Interviewer: The target is gamma-glutamylcyclotransferase from Adonisia turfae.

Target sequence: MIHGNSEQFYYFAYGSCMCPVDLKRSLRENTHPYVIGPAQLKGYRLGFFRYSRRRQCGVLDIMHTPGATVHGVLYSLPWHLSALLDHREEGYVHHPVTIECRGKTFSNTRTYTVLEKLGHEHAPSDWYFDVVMRGALTCGLPESYCWQLFAHMHGLQLQQQQAA

Starting minibinder: MSKKQIRNILKRFLSFFYLKLQRSGGDDTTKDEIKALLKDDDDDDDEFIERFFSLMSKHFPPFAKAMRKTFPKN

In silico complex, binder last:
């Protein structure tokens, strides 16, 4: 079991923070050096269970779901970035998880989730959609997962457009 | 879903997939075929869709199978 120390903590991103360009805007430094790689969170599923007032759209969350798997990006972040990350993730709370990455297990890894989840998913904006897809595809998530994620987001956008 | 809507979805996805292949150092022939398909605005919608799945089935069979669950051939 690998875990953080006094110099750095492990962070698992499954949404817009999978995109290093987007994350750089919030952390104010290049985040590519902190990328460990594509990683898996077993026992959870993705969903658009949060509405972000700042972004004016649905944004990604996770829900405990035995048998499901969330794919994302694992980072090793220096502690001085922790407060900036918390600010970016305003409205979410810390949630410790166990992450599998490149045959290794990372315990007590930080991720972010919402306590009060929407009853029905809310669609992402085109901007959020594009940031998530860029992150997923360029950071090495499995192709079938990237397609499922694309189809999921696209389906939500169609449903919301038809309902309007 | 109209064939035009399906074409637009597949073209949108293909542009993201092309970006991934450029960064991964994928096969040049595969990248060239994808680029050509993305640039071709003259195909009718059915022709684009069949070319898309032909290309994906040739180079990425398990991936093409997953996509066919969303857009079955009829």
């Amino acid at each position: 079991m690998i875990h953080g120390n006094s110099e750095q903590f492990y962070y698992f991103a499954y949404g817009s923070c999978m995109c290093p360009v987007d994350l750089k805007r919030s952390l104010r430094e290049n985040t590519h050096p902190y990328v460990i790689g594509p990683a898996q969170l077993k026992g959870y599923r993705l969903g658009f269970f949060r509405y972000s007032r700042r972004r004016q759209c649905g944004v990604l969350d996770i829900m405990h779901t035995p048998g499901a798997t969330v794919h994302g990006v694992l980072y090793s972040l220096p502690w001085h970035l922790s407060a900036l990350l918390d600010h970016r993730e305003e409205g979410y709370v810390h949630h410790p998880v166990t992450i599998e990455c490149r045959g290794k297990t990372f315990s007590n890894t930080r991720t972010y989730t919402v306590l009060e989840k929407l009853g029905h998913e809310h669609a992402p904006s085109d901007w959020y959609f594009d940031v998530v897809m860029r992150g997923a595809l360029t950071c090495g998530l499995p192709e079938s997962y990237c397609w499922q994620l694309f189809a999921h987001m696209h389906g939500l956008q169609l449903q919301q457009q038809q309902a309007a | 879903m109209s064939k035009k809507q399906i074409r637009n979805i597949l073209k949108r996805f293909l542009s993201f997939f092309y970006l991934k292949l450029q960064r991964s150092g994928g096969d040049d022939t595969t990248k060239d075929e994808i680029k050509a398909l993305l640039k071709d605005d003259d195909d009718d919608d059915d022709e684009f869709i069949e070319r898309f799945f032909s290309l994906m089935s040739k180079h990425f069979p398990p991936f093409a199978k997953a996509m066919r669950k969303t857009f079955p051939k009829n």

Designer: Every structure here is predicted, and every change in binding comes from a computational assessment of those structures, not from measurement.

Interviewer: What happens with R12H/R23E, both in the binder's first helix?

Designer: Computed binding goes down, so the starting design remains the incumbent. Binder Arg12 forms a salt bridge with target Asp126 and lies against Phe129 and Phe150, while binder Arg23 meets target Thr138. The variant cannot be placed reliably. Histidine, shorter and mostly uncharged, probably forfeits the bridge, though either replacement could be responsible.

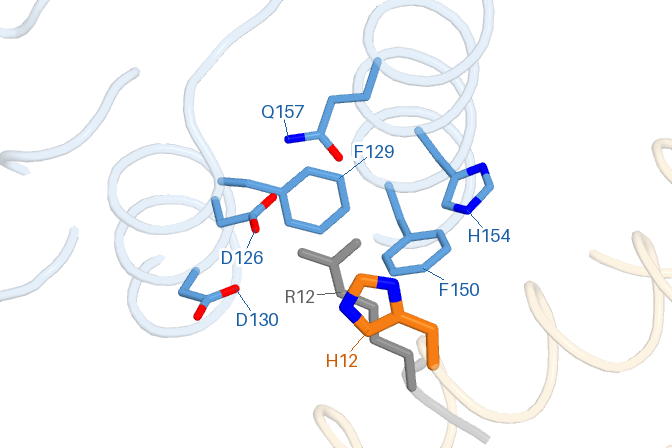
R12H near target Asp126, Phe129 and Phe150, with the old side chain gray, the new one orange and target residues blue. Throughout, dashed lines are the polar contacts of just the one model drawn; some don't hold up in repeat predictions, and the text doesn't count them.

Interviewer: How does F13I/M67L fare?

Designer: It is far inferior by the score. Binder Phe13 in helix 1 and Met67 in helix 4 both rest on target Trp147, and Phe13 also meets target Phe150. No dependable pose emerges afterwards. Both replacements remain hydrophobic, which suggests that shape matters around these rings too.

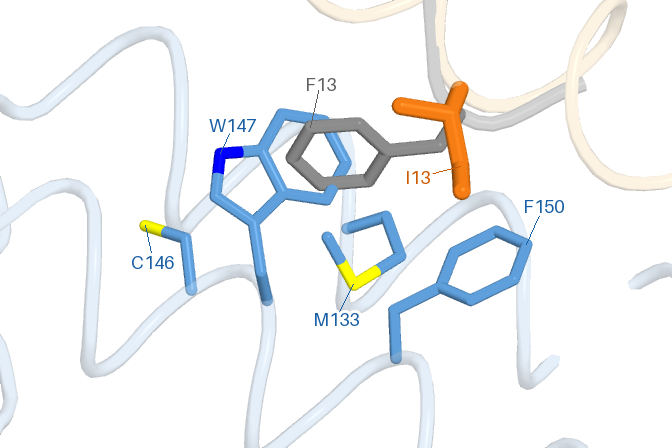
F13I beside target Trp147 and Phe150.

Interviewer: And F17Y/R51K?

Designer: Computed binding goes up, making this the incumbent. In helix 1, Tyr17 keeps phenylalanine's contact with target Glu143 and adds a hydrogen bond, a natural pairing of hydroxyl and carboxylate. Position 51, in helix 3, has no lasting target contact before or after. Tyrosine is the likelier cause, but its effect is not isolated.

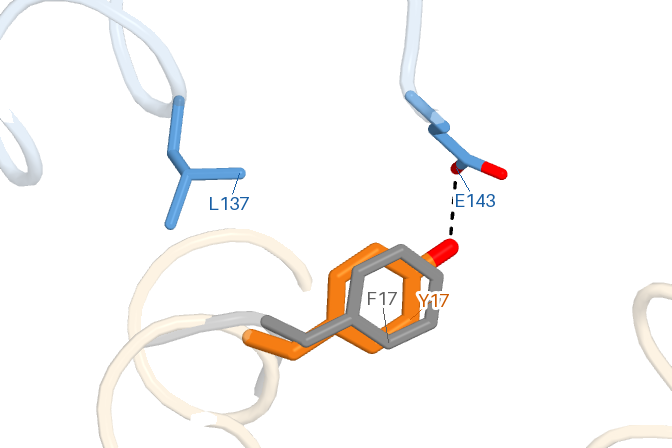
F17Y with target Leu137 and Glu143.

Interviewer: What does R23L/F63R do?

Designer: Computed binding goes down sharply. Binder Arg23 only grazes target Thr138, whereas Phe63 in helix 4 lies against target Glu143 and Trp147. The variant's placement is uncertain, but trading an aromatic ring for a charge plausibly disrupts that packing.

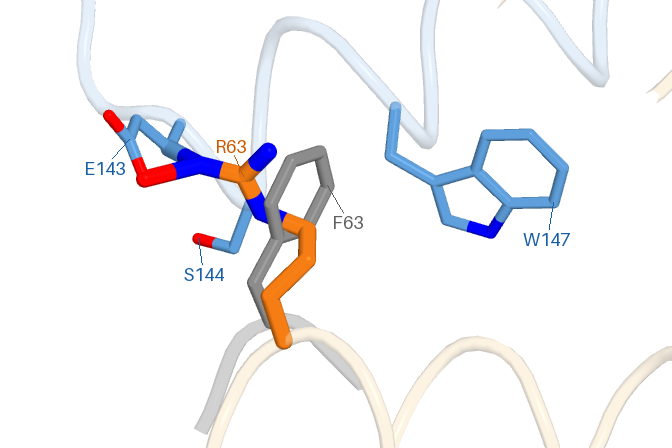
F63R near target Glu143, Ser144 and Trp147.

Interviewer: What about R12N/A66N?

Designer: That design is inferior by the score. Binder Asn12 retains only target Phe150, losing arginine's bridge to Asp126, contact with Phe129 and hydrogen bond to Gln157. It probably lacks both reach and charge. In helix 4, position 66 swaps a faint touch on target Trp147 for faint ones on Ser144 and Gln148.

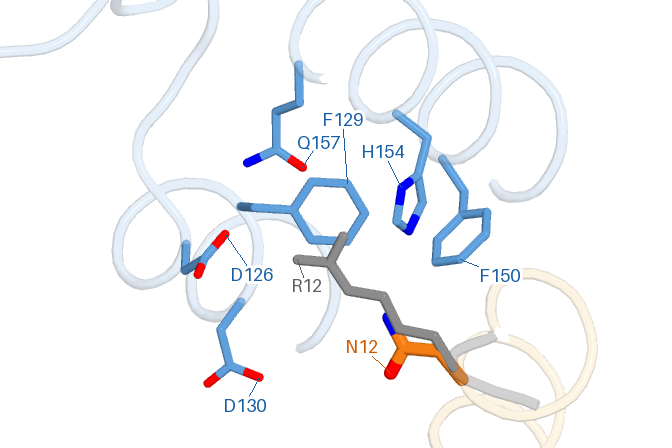
R12N among target Asp126, Phe129, Phe150 and Gln157.

Interviewer: And I9V/M67H?

Designer: It is much inferior by the score, with no trustworthy pose. Binder Ile9, in helix 1, sits against target Phe150 and His154, and binder Met67 against target Trp147. Valine is smaller and histidine more polar than what they replace, so either might weaken this hydrophobic cluster.

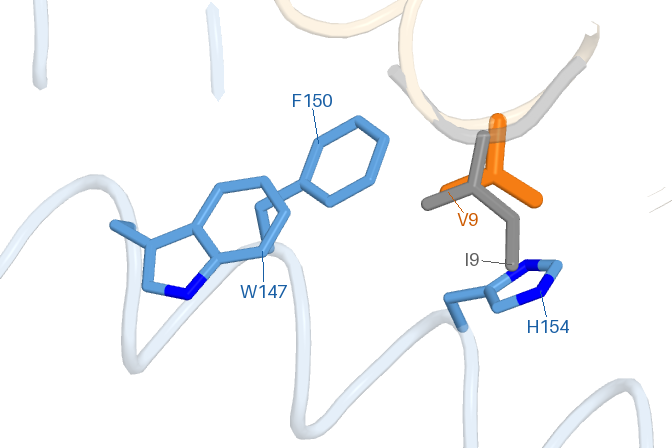
I9V beside target Trp147, Phe150 and His154.

Interviewer: How does Q5L/I9W compare?

Designer: Computed binding goes down. Binder Trp9 keeps target Phe150 and His154, adds Trp147 and Ala151, and hydrogen-bonds to His154. Position 5, on the same helix, has no persistent target contact either way. These contacts do not explain the decline.

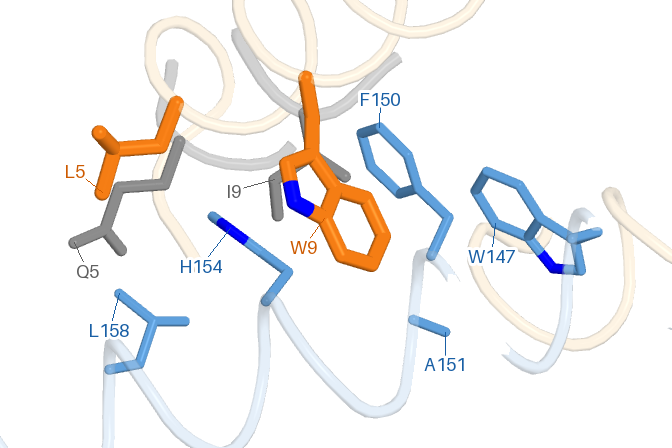
I9W and Q5L with target Trp147, Phe150, Ala151 and His154.

Interviewer: What comes of I9L/R23E?

Designer: This design is far superior by the score and becomes the incumbent. Binder Leu9 reaches target Trp147 and Ala151 as well as Phe150 and His154. Binder Glu23 forms a salt bridge with target Arg134, where arginine merely brushed Thr138. Elsewhere, binder Phe63 gains target Cys146, while binder Phe16 leaves target Phe129 and Asp130. Leucine's different branching and the new charge pair may both help, but their contributions cannot be separated.

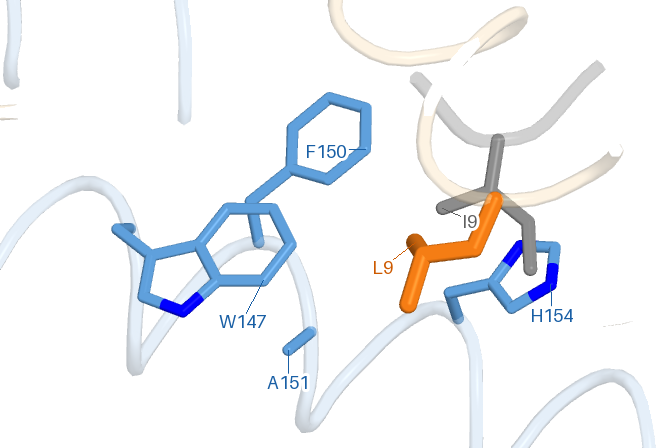
I9L among target Trp147, Phe150, Ala151 and His154.

Interviewer: And L9K on its own?

Designer: Computed binding goes down steeply. Lys9 hydrogen-bonds to target His154 and Gln157 and touches Phe129 and Phe150, but gives up Trp147 and Ala151. The binder shifts, and its Arg12 bridges to target Asp130 instead of Asp126. A charged tip seems poorly suited to leucine's hydrophobic site.

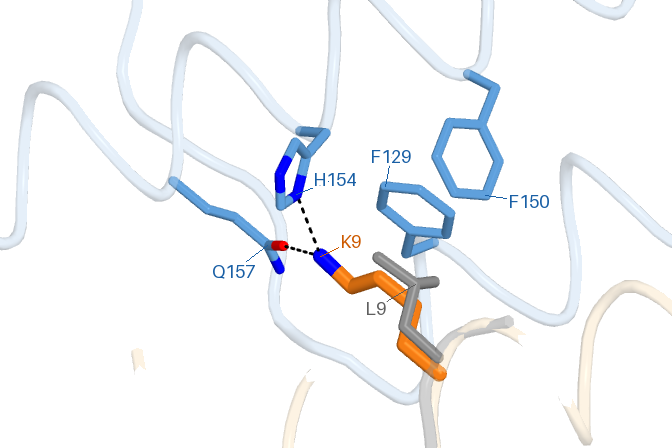
L9K near target Phe129, Phe150, His154 and Gln157, with the old binder overlaid on the new pose.

Interviewer: What happens with F13L/T70I?

Designer: By the score, it is greatly inferior, and no reliable pose is predicted. Leucine removes the binder ring lying against target Trp147 and Phe150. Isoleucine removes the hydroxyl of Thr70, a helix 4 residue that hydrogen-bonds to that same tryptophan. Either loss could matter.

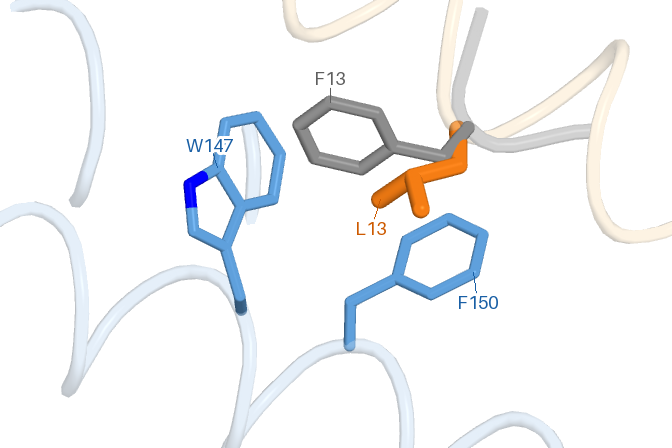
F13L next to target Trp147 and Phe150.

Interviewer: How about P62I?

Designer: Computed binding goes down a long way. Binder Pro62, in helix 4, touches target Glu143, while isoleucine finds no stable contact. Binder Phe16 and Tyr17 also lose target Leu137, although other contacts appear. Proline's rigid backbone may help position the helix.

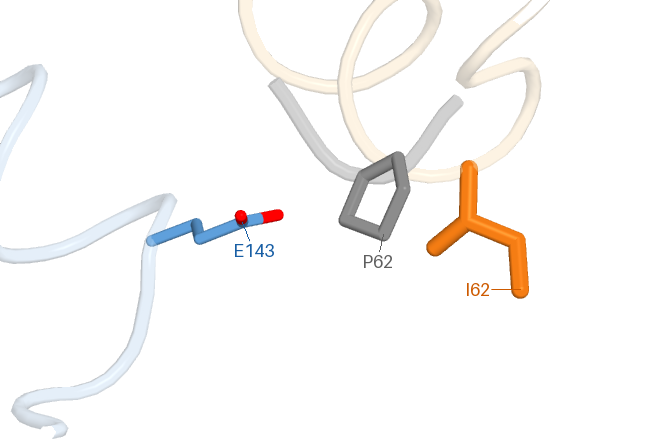
P62I beside target Glu143.

Interviewer: And A66G/M67I?

Designer: The pair is far inferior by the score. Binder Ala66 fits against target Ser144 and Trp147, whereas glycine hardly reaches the tryptophan. Binder Ile67 still contacts it, as methionine does. Glycine's missing methyl and greater flexibility could loosen helix 4, and isoleucine's branching may also fit less well.

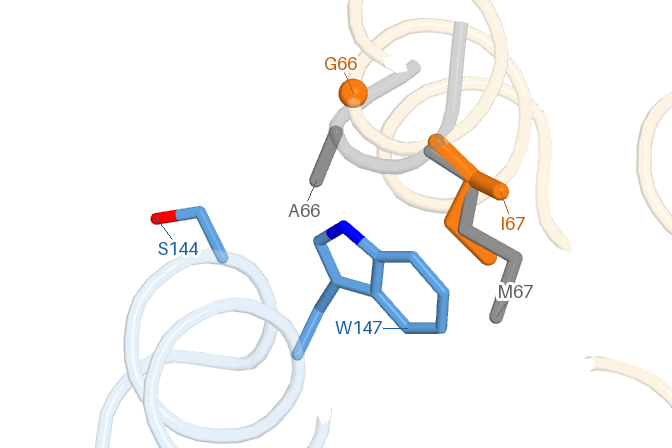
A66G and M67I with target Ser144 and Trp147.

Interviewer: What does R12K/E23K do?

Designer: Computed binding goes down markedly. Binder Lys12 keeps target Phe129 and Phe150 but loses the Asp126 bridge and hydrogen bonds to His154 and Gln157. Binder Lys23 touches target Thr138 instead of pairing with Arg134. Lysine apparently cannot reproduce arginine's spread of polar contacts, and the charge reversal at 23 probably adds to the cost.

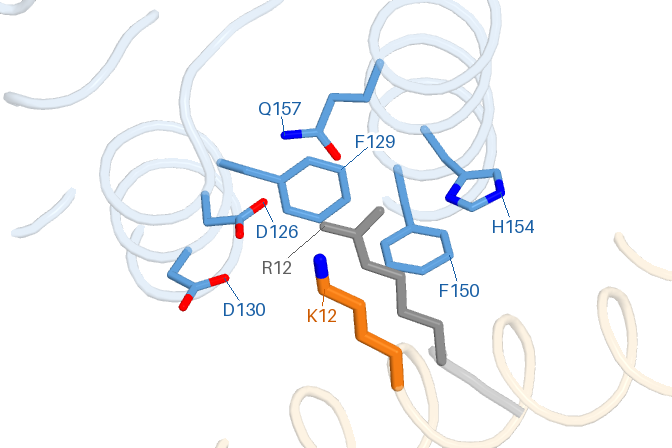
R12K among target Asp126, Phe129, Phe150, His154 and Gln157.

Interviewer: How does K20R/F63S fare?

Designer: It is inferior by the score. In helix 1, Arg20 keeps lysine's contact with target Leu137 and adds a salt bridge to Glu143. Binder Ser63 gains a backbone hydrogen bond with that glutamate but loses target Cys146 and Trp147. The polar gains seem not to repay the lost aromatic packing.

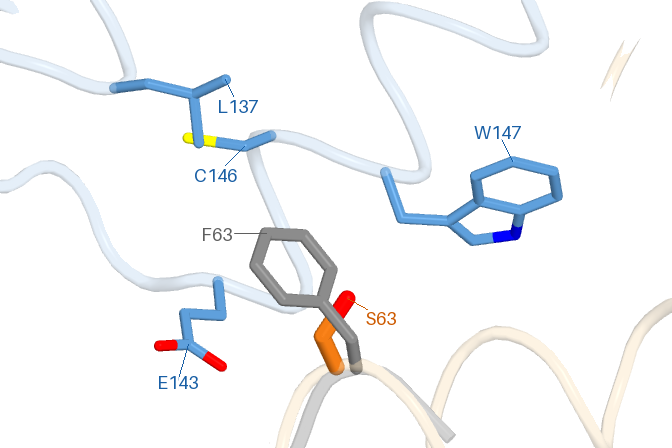
F63S near target Leu137, Glu143, Cys146 and Trp147.

Interviewer: And F13G?

Designer: Computed binding goes down heavily, and the binder has no convincing placement. This replacement isolates Phe13. Glycine leaves no side chain to meet target Trp147 and Phe150, and may destabilize helix 1 as well.

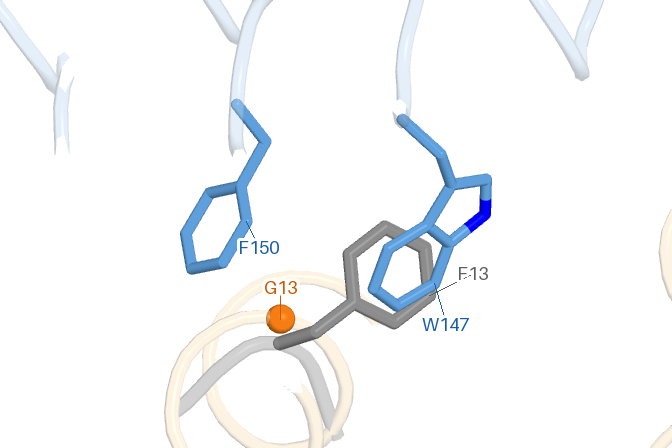
F13G with target Trp147 and Phe150.

Interviewer: What about K20A?

Designer: That design is far inferior by the score. Binder Ala20 still meets target Leu137 and adds Thr138, so local contacts offer little explanation. Contacts rearrange elsewhere, with binder Leu9 losing target Ala151 and binder Arg12 losing its hydrogen bond to target His154. Lysine may help seat the helix.

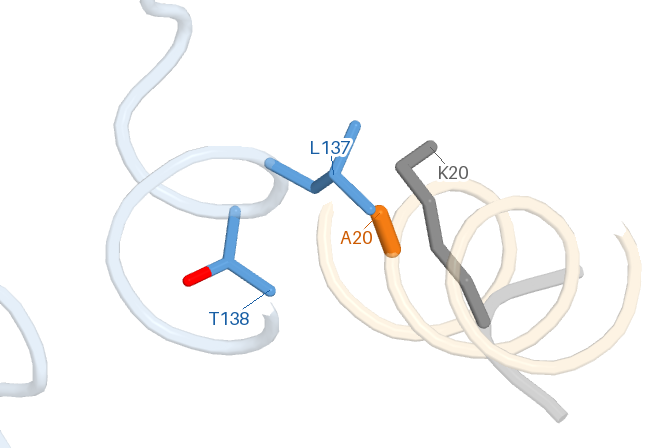
K20A beside target Leu137 and Thr138.

Interviewer: How does S15A compare?

Designer: Computed binding goes up, and this becomes the incumbent. Neither serine nor alanine at this helix 1 position contacts the target consistently, so direct contacts do not explain it. Alanine's stronger preference for helices might steady its neighbors.

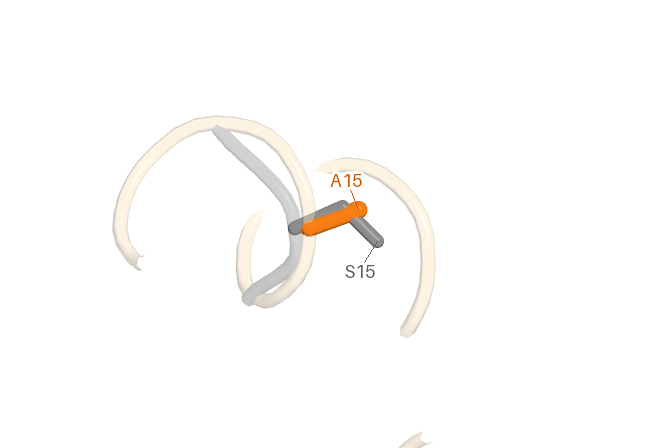
S15A, with no target residue close enough to draw.

Interviewer: Which design is best overall?

Designer: The one carrying I9L/S15A/F17Y/R23E/R51K. It is far superior to the start by the score, and its interface is predicted with confidence.

Final sequence: MSKKQIRNLLKRFLAFYYLKLQESGGDDTTKDEIKALLKDDDDDDDEFIEKFFSLMSKHFPPFAKAMRKTFPKN

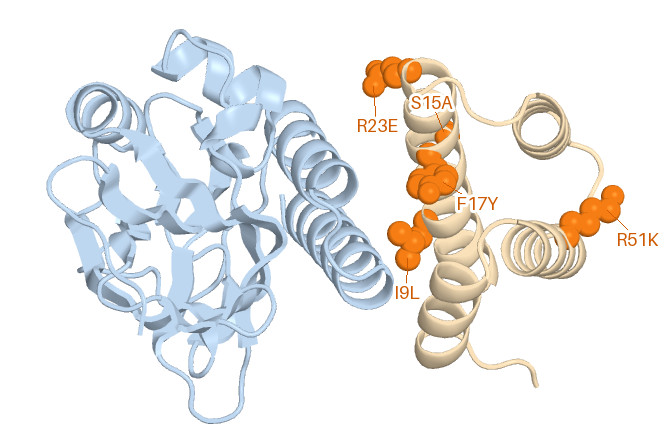
The whole final complex, with the target pale blue, the binder pale orange and side chains that differ from the start as orange spheres.

Interviewer: What does this target want from a binder?

Designer: The predictions favor hydrophobic packing around target Trp147 and Phe150. Binder helix 1 supplies leucine at 9 and an aromatic ring at 13, while its Phe16, Tyr17 and long Lys20 cover target Leu137. Tyr17's earlier hydrogen bond to target Glu143 is absent from the final model. Helix 4 surrounds the tryptophan with aromatic Phe63, small Ala66, flexible Met67 and hydrogen-bonding Thr70, with proline favored at 62.

Around that core, they favor complementary charges, binder Arg12 for target Asp126 and binder Glu23 for target Arg134, plus alanine at 15, away from the interface. They most clearly disfavor lysine at 9, glycine at 13, alanine at 20 and isoleucine at 62. Paired replacements also argue, less directly, against giving up Arg12, Phe63 or Met67, and against trading hydrophobic packing for extra polar contacts.